The nanobody covers a compact patch on ribosomal protein L38e from Heterotrichida, formed by two helices and the loops beside them. Hydrophobic side chains sit there among lysines and arginines, which offer both positive tips and long, greasy stems. Every structure and binding outcome here is predicted from a model of the interface rather than measured.

Target sequence: MQWWVYNNIPMPKEIKDVRMFIQKCRPENNSQKALAKHVTIKKIGKMTKFKLRCSQYLYTMVVDDAEKAEKIKKSLPPSLNKKEV

Starting nanobody: EVQLVESGGGVVQPGGSLRLSCVASRIPSSILVGAWYRQTPGNQRDWLATIYASGSTEYADSVKGRFTVSRDNAKNTVYLQMNSLRPEDTALYYCRDLFGDYWGQGTLVTVSS

Backbone model:
Amino acid sequence: MQWWVYNNIPMPKEIKDVRMFIQKCRPENNSQKALAKHVTIKKIGKMTKFKLRCSQYLYTMVVDDAEKAEKIKKSLPPSLNKKEV
Amino acid sequence: EVQLVESGGGVVQPGGSLRLSCVASRIPSSILVGAWYRQTPGNQRDWLATIYASGSTEYADSVKGRFTVSRDNAKNTVYLQMNSLRPEDTALYYCRDLFGDYWGQGTLVTVSS
């Protein structure tokens, strides 16, 4: 257990599983702490970083395949606010 | 880990219609990026259509306007509705999960008089 989690300081959580990330983005996730607010998409070299801001959580996912990143972008809910930087 | 099972293939006359089904297991279809491909003997599998988890769809030019991909998440199923079928649509049809690169076993569609 990380020290900052133990002291109730929230840390960004990296998600490696694409399906888990997409599930966190969906509105059927009814937890108020996990309610998806917006996603930021940033291309960093050959990688794409997705940052999902929920009510009380920040989730991140790094994707090293541009075609996979495009499939992920097309899979995000239409209602979710998306910002490409 | 994802398992896909296609069904609904059969023999149909030109101009006819068929609906193919792809039942997913071990993952909800609501987060599946499902794609349909077809294959004739001696050839590579040709992409036909994709449905993204958002519900957005894409089609190959060769089937646009005749084929429709859809999803019923209550049944955990992705569909391919095929209308105005032609003899050249005869092929083994596959469902594919584009995130995990999993394939179904295929279902045979024969279009002939």

Numbering runs sequentially along each chain, without an antibody scheme. In the binder's CDR2 loop, Y52 rests against target K71 and K74, A53 and S54 touch S75, S54 hydrogen-bonds to the K74 backbone, and E58 forms a salt bridge with K74. In CDR3, D97 pairs with target R19, L98 leans on K71, and F99 nestles against V18, K71 and I72. Each candidate modifies the running best, beginning with this design.

## Candidate 1: S54P + S56G

The prediction for S54P + S56G is reduced affinity. Proline touches target S75 and P78 but gives up serine's hydrogen bond to K74, and binder A53 loses its S75 contact. Glycine erases a faint contact with K74. The losses plausibly outweigh the new packing, and the start remains the running best.

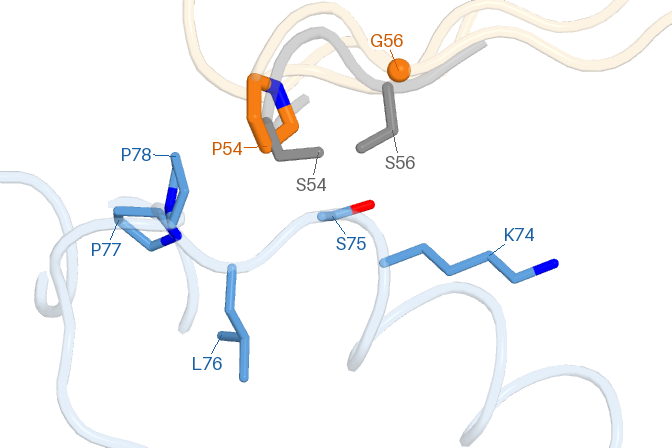
S54P + S56G beside target K74, S75 and P78, with old side chains gray, new ones orange and target residues blue. The close-ups each come from a single predicted structure, whose polar contacts are dashed; the text follows the consensus of the predictions, so the two can differ.

## Candidate 2: S56G + L98I

Following S56G + L98I, predicted binding is essentially unaltered. Isoleucine meets target K71 as leucine does, while position 56 stops grazing K74 and binder E58 gains packing there. Both substitutions seem tolerated, but neither is kept.

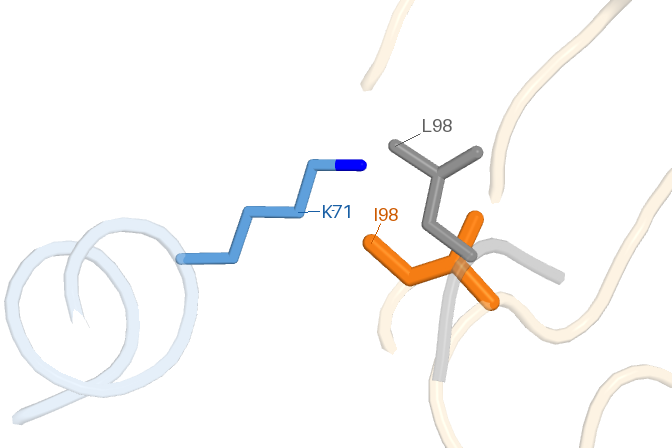
L98I beside target K71.

## Candidate 3: S30N + Y52R

For S30N + Y52R, computed binding strength shrinks sharply. No reliable bound arrangement emerges, and the pair is dropped. S30 in CDR1 only skims target R26, so suspicion falls on Y52R, which replaces a ring lying against two target lysines with a positive charge.

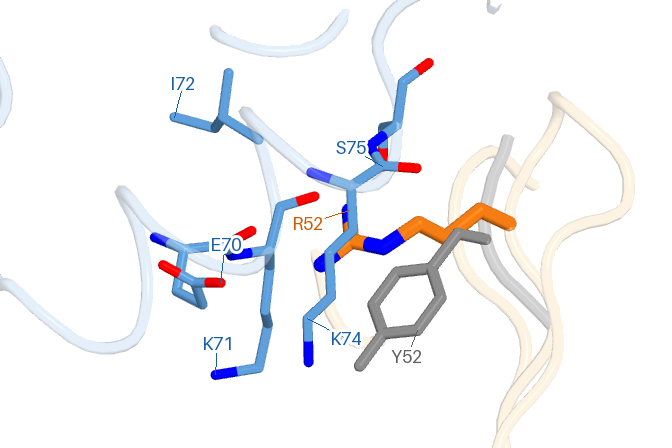
Y52R laid onto the earlier pose, near target K71 and K74.

## Candidate 4: Y52F + F99R

Y52F + F99R is predicted to be strongly affinity-reducing. The binder cannot be placed with confidence, so neither substitution stays. Position 52 loses only a hydroxyl, whereas arginine at 99 would bring charge to the target's hydrophobic V18 and I72, probably the greater cost.

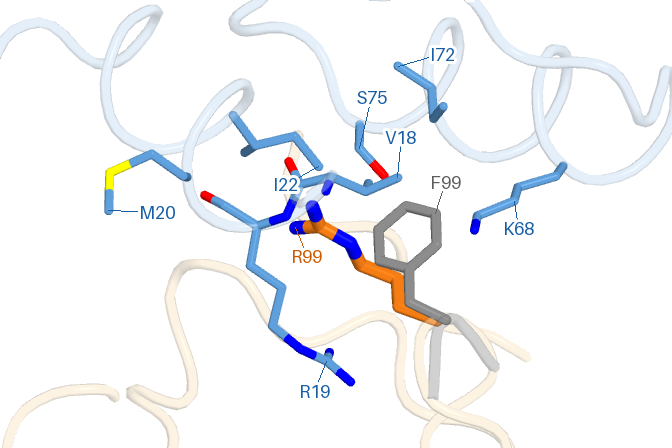
F99R overlaid on the earlier pose, near target V18, R19 and I72.

## Candidate 5: I27Q + V33H

Following I27Q + V33H, modelled binding is greatly reduced. These CDR1 substitutions leave the pose uncertain and are discarded. I27 has no stable target contact and V33 only brushes target S75, so the contacts do not explain the loss.

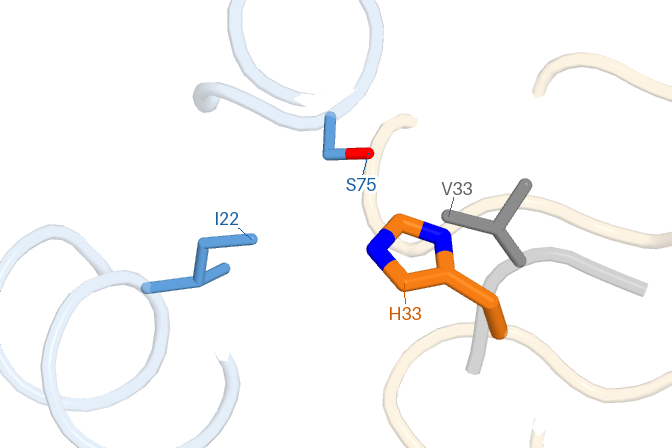
V33H beside target I22 and S75.

## Candidate 6: S30Y + Y52K + F99Q

For S30Y + Y52K + F99Q, expected binding strength falls steeply. No convincing complex forms in the model, and the start stands. Besides enlarging peripheral S30, this candidate removes both rings that lie against target K71, which likely strips away important packing.

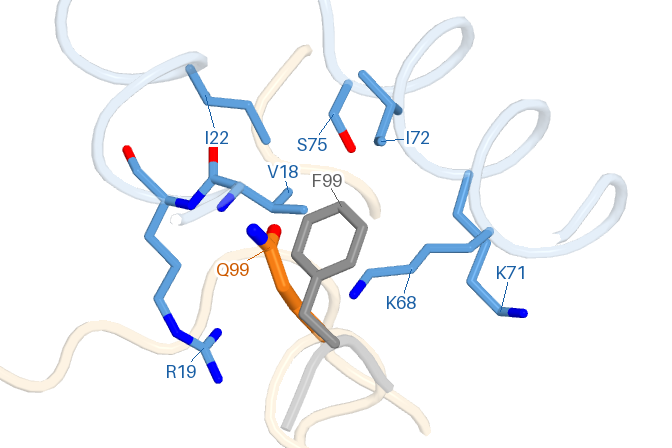
F99Q superimposed on the earlier pose, near target V18, K71 and I72.

## Candidate 7: L32F + E58L

The prediction for L32F + E58L is much lower affinity. Its placement is unresolved, and it is set aside. L32 in CDR1 scarcely reaches target R19, while leucine at 58 cannot keep the salt bridge to K74. Either added bulk or lost charge could be responsible.

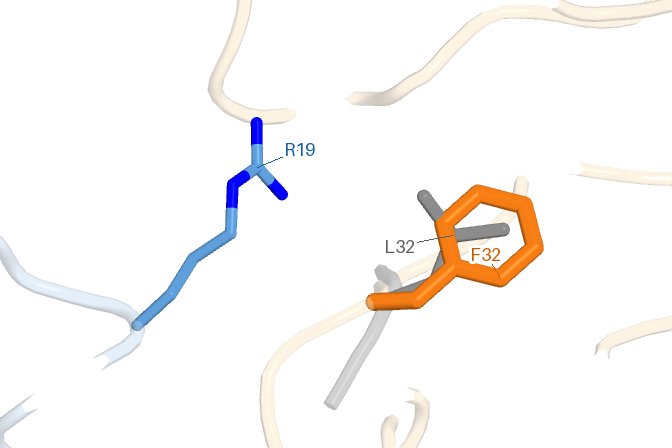
L32F laid onto the earlier pose, beside target R19.

## Candidate 8: D97K + L98G + G100L

Following D97K + L98G + G100L, predicted binding is far weaker. The altered CDR3 yields no dependable pose and is rejected. Lysine may repel target R19 where aspartate attracts it, glycine removes the side chain against K71, and leucine adds bulk where G100 just grazes R19.

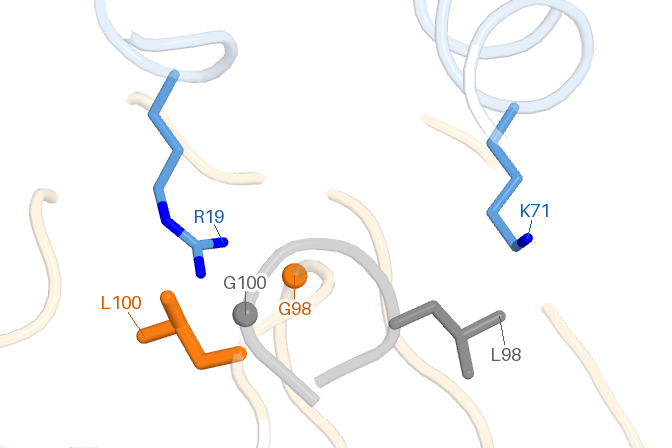
L98G + G100L overlaid on the earlier pose, with target R19 and K71.

## Candidate 9: I31M + Y52R + L98R

For I31M + Y52R + L98R, modelled binding strength shrinks drastically. The model finds no clear fit, leaving the running best unchanged. I31 in CDR1 hardly meets target R19, so repulsion between the two new arginines and target K71 and K74 seems the likelier problem.

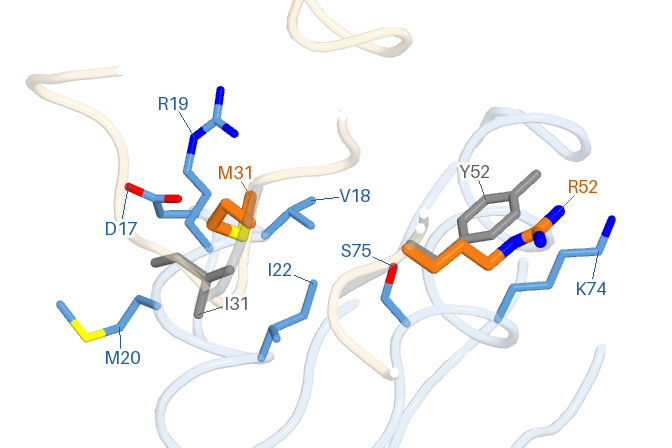
I31M + Y52R superimposed on the earlier pose, near target R19 and K74.

## Candidate 10: Y52T + S56E + F99W

Y52T + S56E + F99W is computed to be heavily affinity-reducing. It lacks a trustworthy pose and goes no further. Threonine is probably too short to replace tyrosine against target K71 and K74, but its effect is entangled with a new acid near K74 and a larger ring near V18.

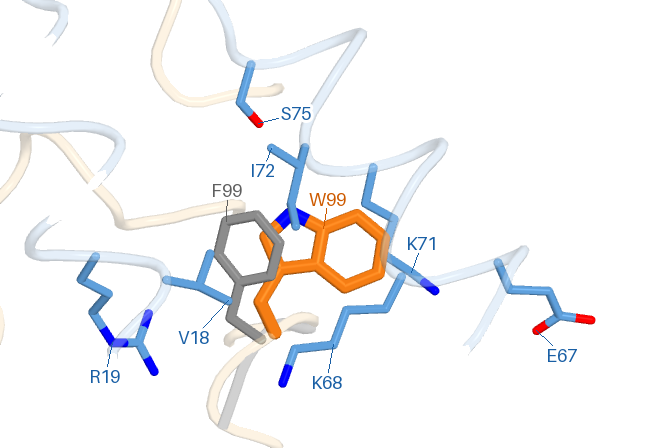
F99W laid onto the earlier pose, near target V18, K71 and I72.

## Candidate 11: S29Y + S30R + V33N

Following S29Y + S30R + V33N, predicted binding is enhanced. These CDR1 positions go from little or no contact to a real foothold. Y29 lies against target R26, the R30 backbone hydrogen-bonds to R26 and E28, and N33 bonds to the S75 backbone, something valine's side chain cannot do.

The pose shifts too. Binder L32 settles against target R26 and P77, and A53 gains a backbone hydrogen bond with K74. In exchange, binder S54, D97 and L98 lose their respective contacts with S75, R19 and K71. The wider grip seems to repay those losses, and all three substitutions enter the running best.

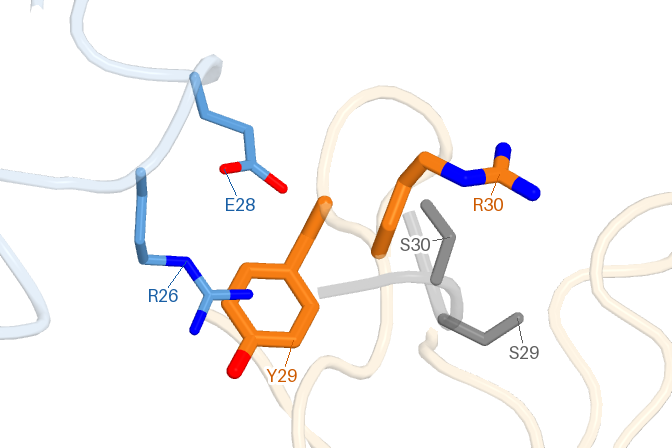
S29Y + S30R beside target R26 and E28, with the old binder laid onto the new pose.

## Candidate 12: S54Q + E58R

For S54Q + E58R, expected binding strength drops sharply. The pose becomes unreliable, and neither is kept. In the running best, S54 holds target K74 through its backbone, and E58 bridges to both K71 and K74. Reversing that charge plausibly turns attraction into repulsion.

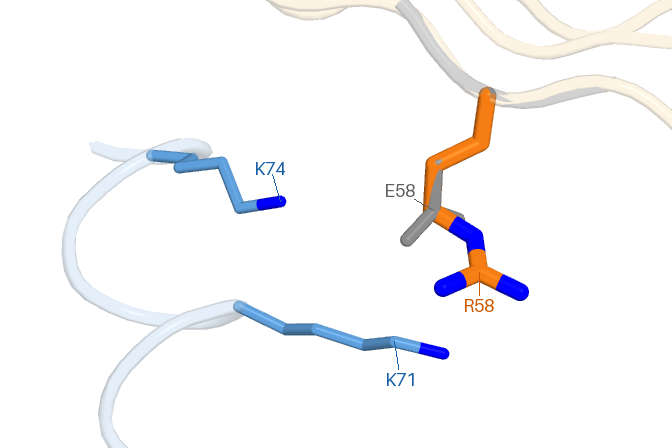
E58R overlaid on the earlier pose, beside target K71 and K74.

## Candidate 13: S54D + F99W

The prediction for S54D + F99W is enhanced affinity. Tryptophan keeps phenylalanine's current contacts with target V18, R19, I22 and S75, and adds a hydrogen bond to S75. D54 preserves the backbone bond and packing with K74, although binder E58 loses its salt bridge there.

The extra hydrogen bond and an acid near lysine may both help, and the pair joins the running best. Candidate 10 also contains F99W, which suggests that the loss there reflects its companions or the earlier pose.

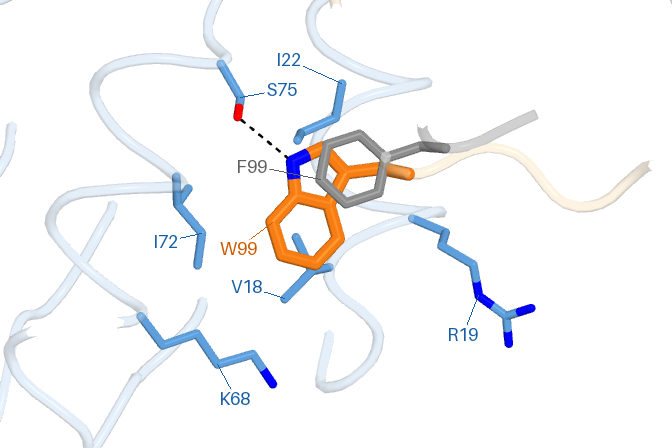
F99W among target V18, R19, I22 and S75.

## Candidate 14: A53V + S56E

Following A53V + S56E, computed binding is severely reduced. No credible placement remains, and the pair is discarded. A53 sits backbone to backbone with target K74 and touches S75, so branched valine may crowd it. Glutamate at 56, where serine only skims K74, could also contribute.

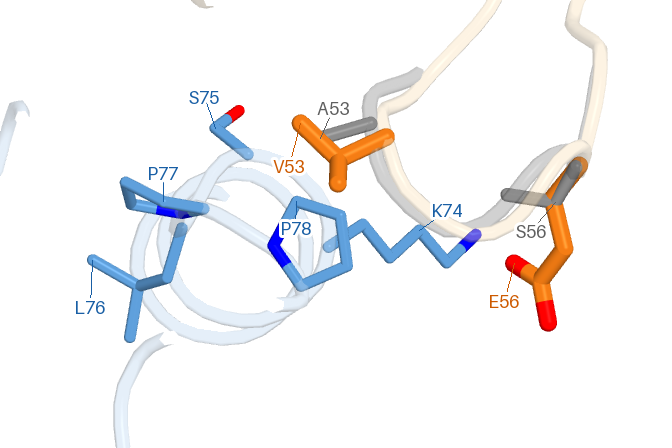
A53V + S56E superimposed on the earlier pose, near target K74 and S75.

## Candidate 15: Y52R + E58D + G100L

For Y52R + E58D + G100L, predicted binding strength shrinks greatly. The binder's position is uncertain, and the running best holds. Arginine again faces target K71 and K74, the shorter acid at 58 may fail to reach K71, and leucine may crowd R19.

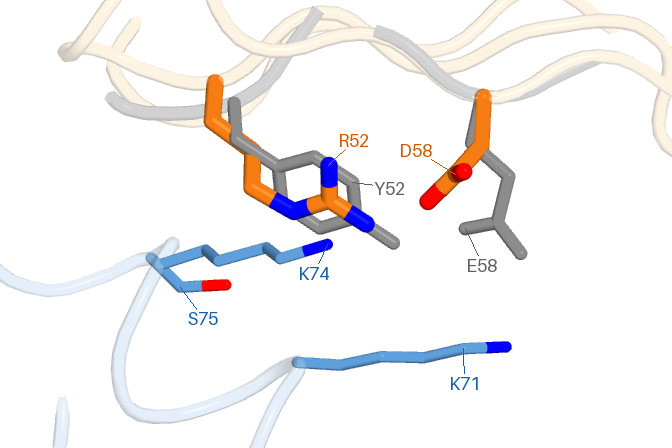
Y52R + E58D laid onto the earlier pose, near target K71 and K74.

## Candidate 16: N33E + D97F

N33E + D97F is predicted to be strongly affinity-reducing. E33 gains a salt bridge to target R26 and still bonds to S75, though no longer to its backbone. F97 surrenders aspartate's own bridge to R26 and finds no lasting partner.

Binder I31, E58 and W99 gain contacts, but R30 loses its bond to target R26, and L32 leaves R26 and P77. Disturbing this CDR1 foothold may cost more than the additions return. Neither substitution is kept.

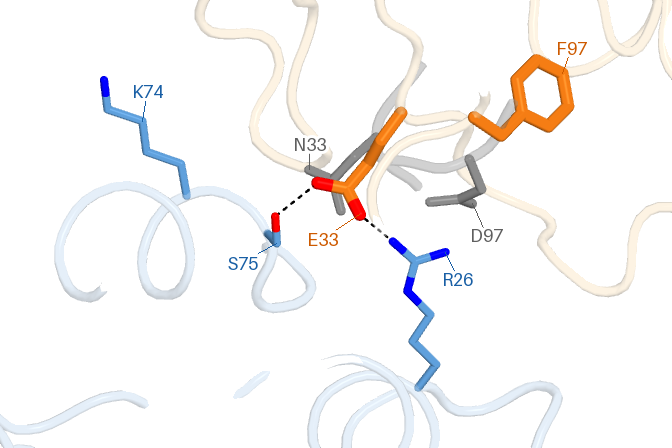
N33E + D97F with target R26, K74 and S75.

## Candidate 17: Y52H + A53R + S56T

Following Y52H + A53R + S56T, modelled binding is much weaker. This CDR2 gives no well-defined complex and is dropped. Histidine offers target K71 and K74 a smaller ring, and arginine may not fit alanine's spot against S75. S56T is a milder change at the margin.

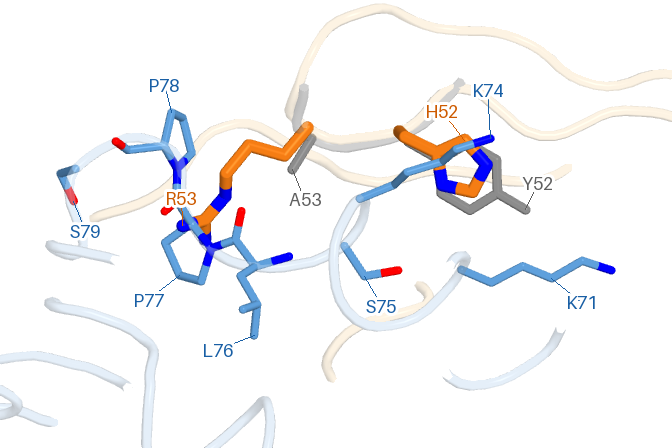
Y52H + A53R overlaid on the earlier pose, near target K71, K74 and S75.

## Candidate 18: G34A + D101V

For G34A + D101V, predicted binding strength grows. In CDR3, valine trades aspartate's salt bridge with target R19 for packing, while the binder's framework E1 takes over the charge pairing. Position 34 in CDR1 has no steady contact before or after, so any effect is presumably indirect.

Binder R30 gains a backbone bond to target E28 and W99 reaches K71, while E58 and D97 lose their bridges to K71 and R26. Better packing may offset those losses, and both substitutions are kept.

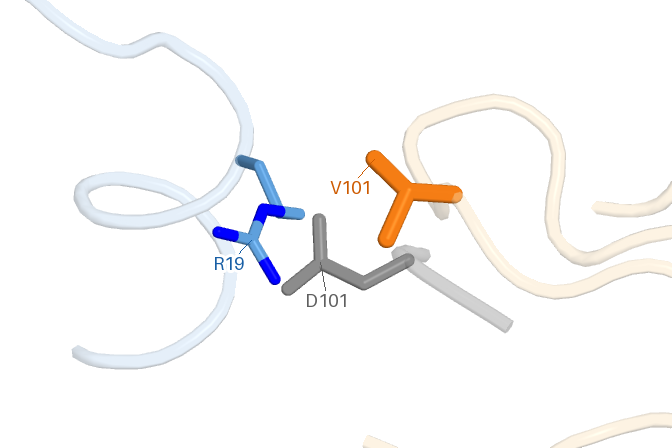
D101V beside target R19.

## What this target wants

The best design overall is candidate 18, carrying S29Y + S30R + V33N + G34A + S54D + F99W + D101V. It is predicted to bind far better than the start, with a confidently modelled interface.

Final sequence: EVQLVESGGGVVQPGGSLRLSCVASRIPYRILNAAWYRQTPGNQRDWLATIYADGSTEYADSVKGRFTVSRDNAKNTVYLQMNSLRPEDTALYYCRDLWGVYWGQGTLVTVSS

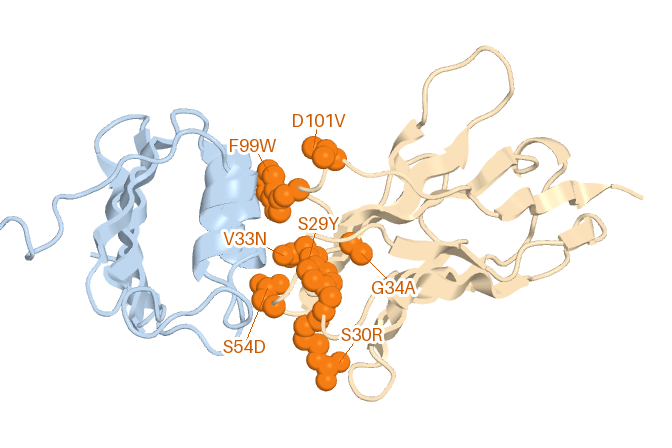
The final complex, with the target pale blue, the binder pale orange and side chains that differ from the start as orange spheres.

The predictions favor a large aromatic at binder position 99, where tryptophan spans both target helices, covering V18, I22 and I72 and hydrogen-bonding to S75. In CDR2, they favor tyrosine at 52 against target K71 and K74, followed by compact A53 and D54, whose backbones bond to K74. In CDR1, aromatic Y29, hydrophobic L32 and the R30 backbone gather around target R26, while the N33 amide holds the S75 backbone. Target R19 is met by both an acid, E1, and a small hydrophobic residue, V101.

The predictions disfavor positive charges facing the target's lysines, loss of the rings at 52 and 99, and extra bulk at 53. These remain inferences, since every candidate combines substitutions. Although the patch is positively charged, the modelled gains come with broader packing and hydrogen bonding, even as several salt bridges disappear.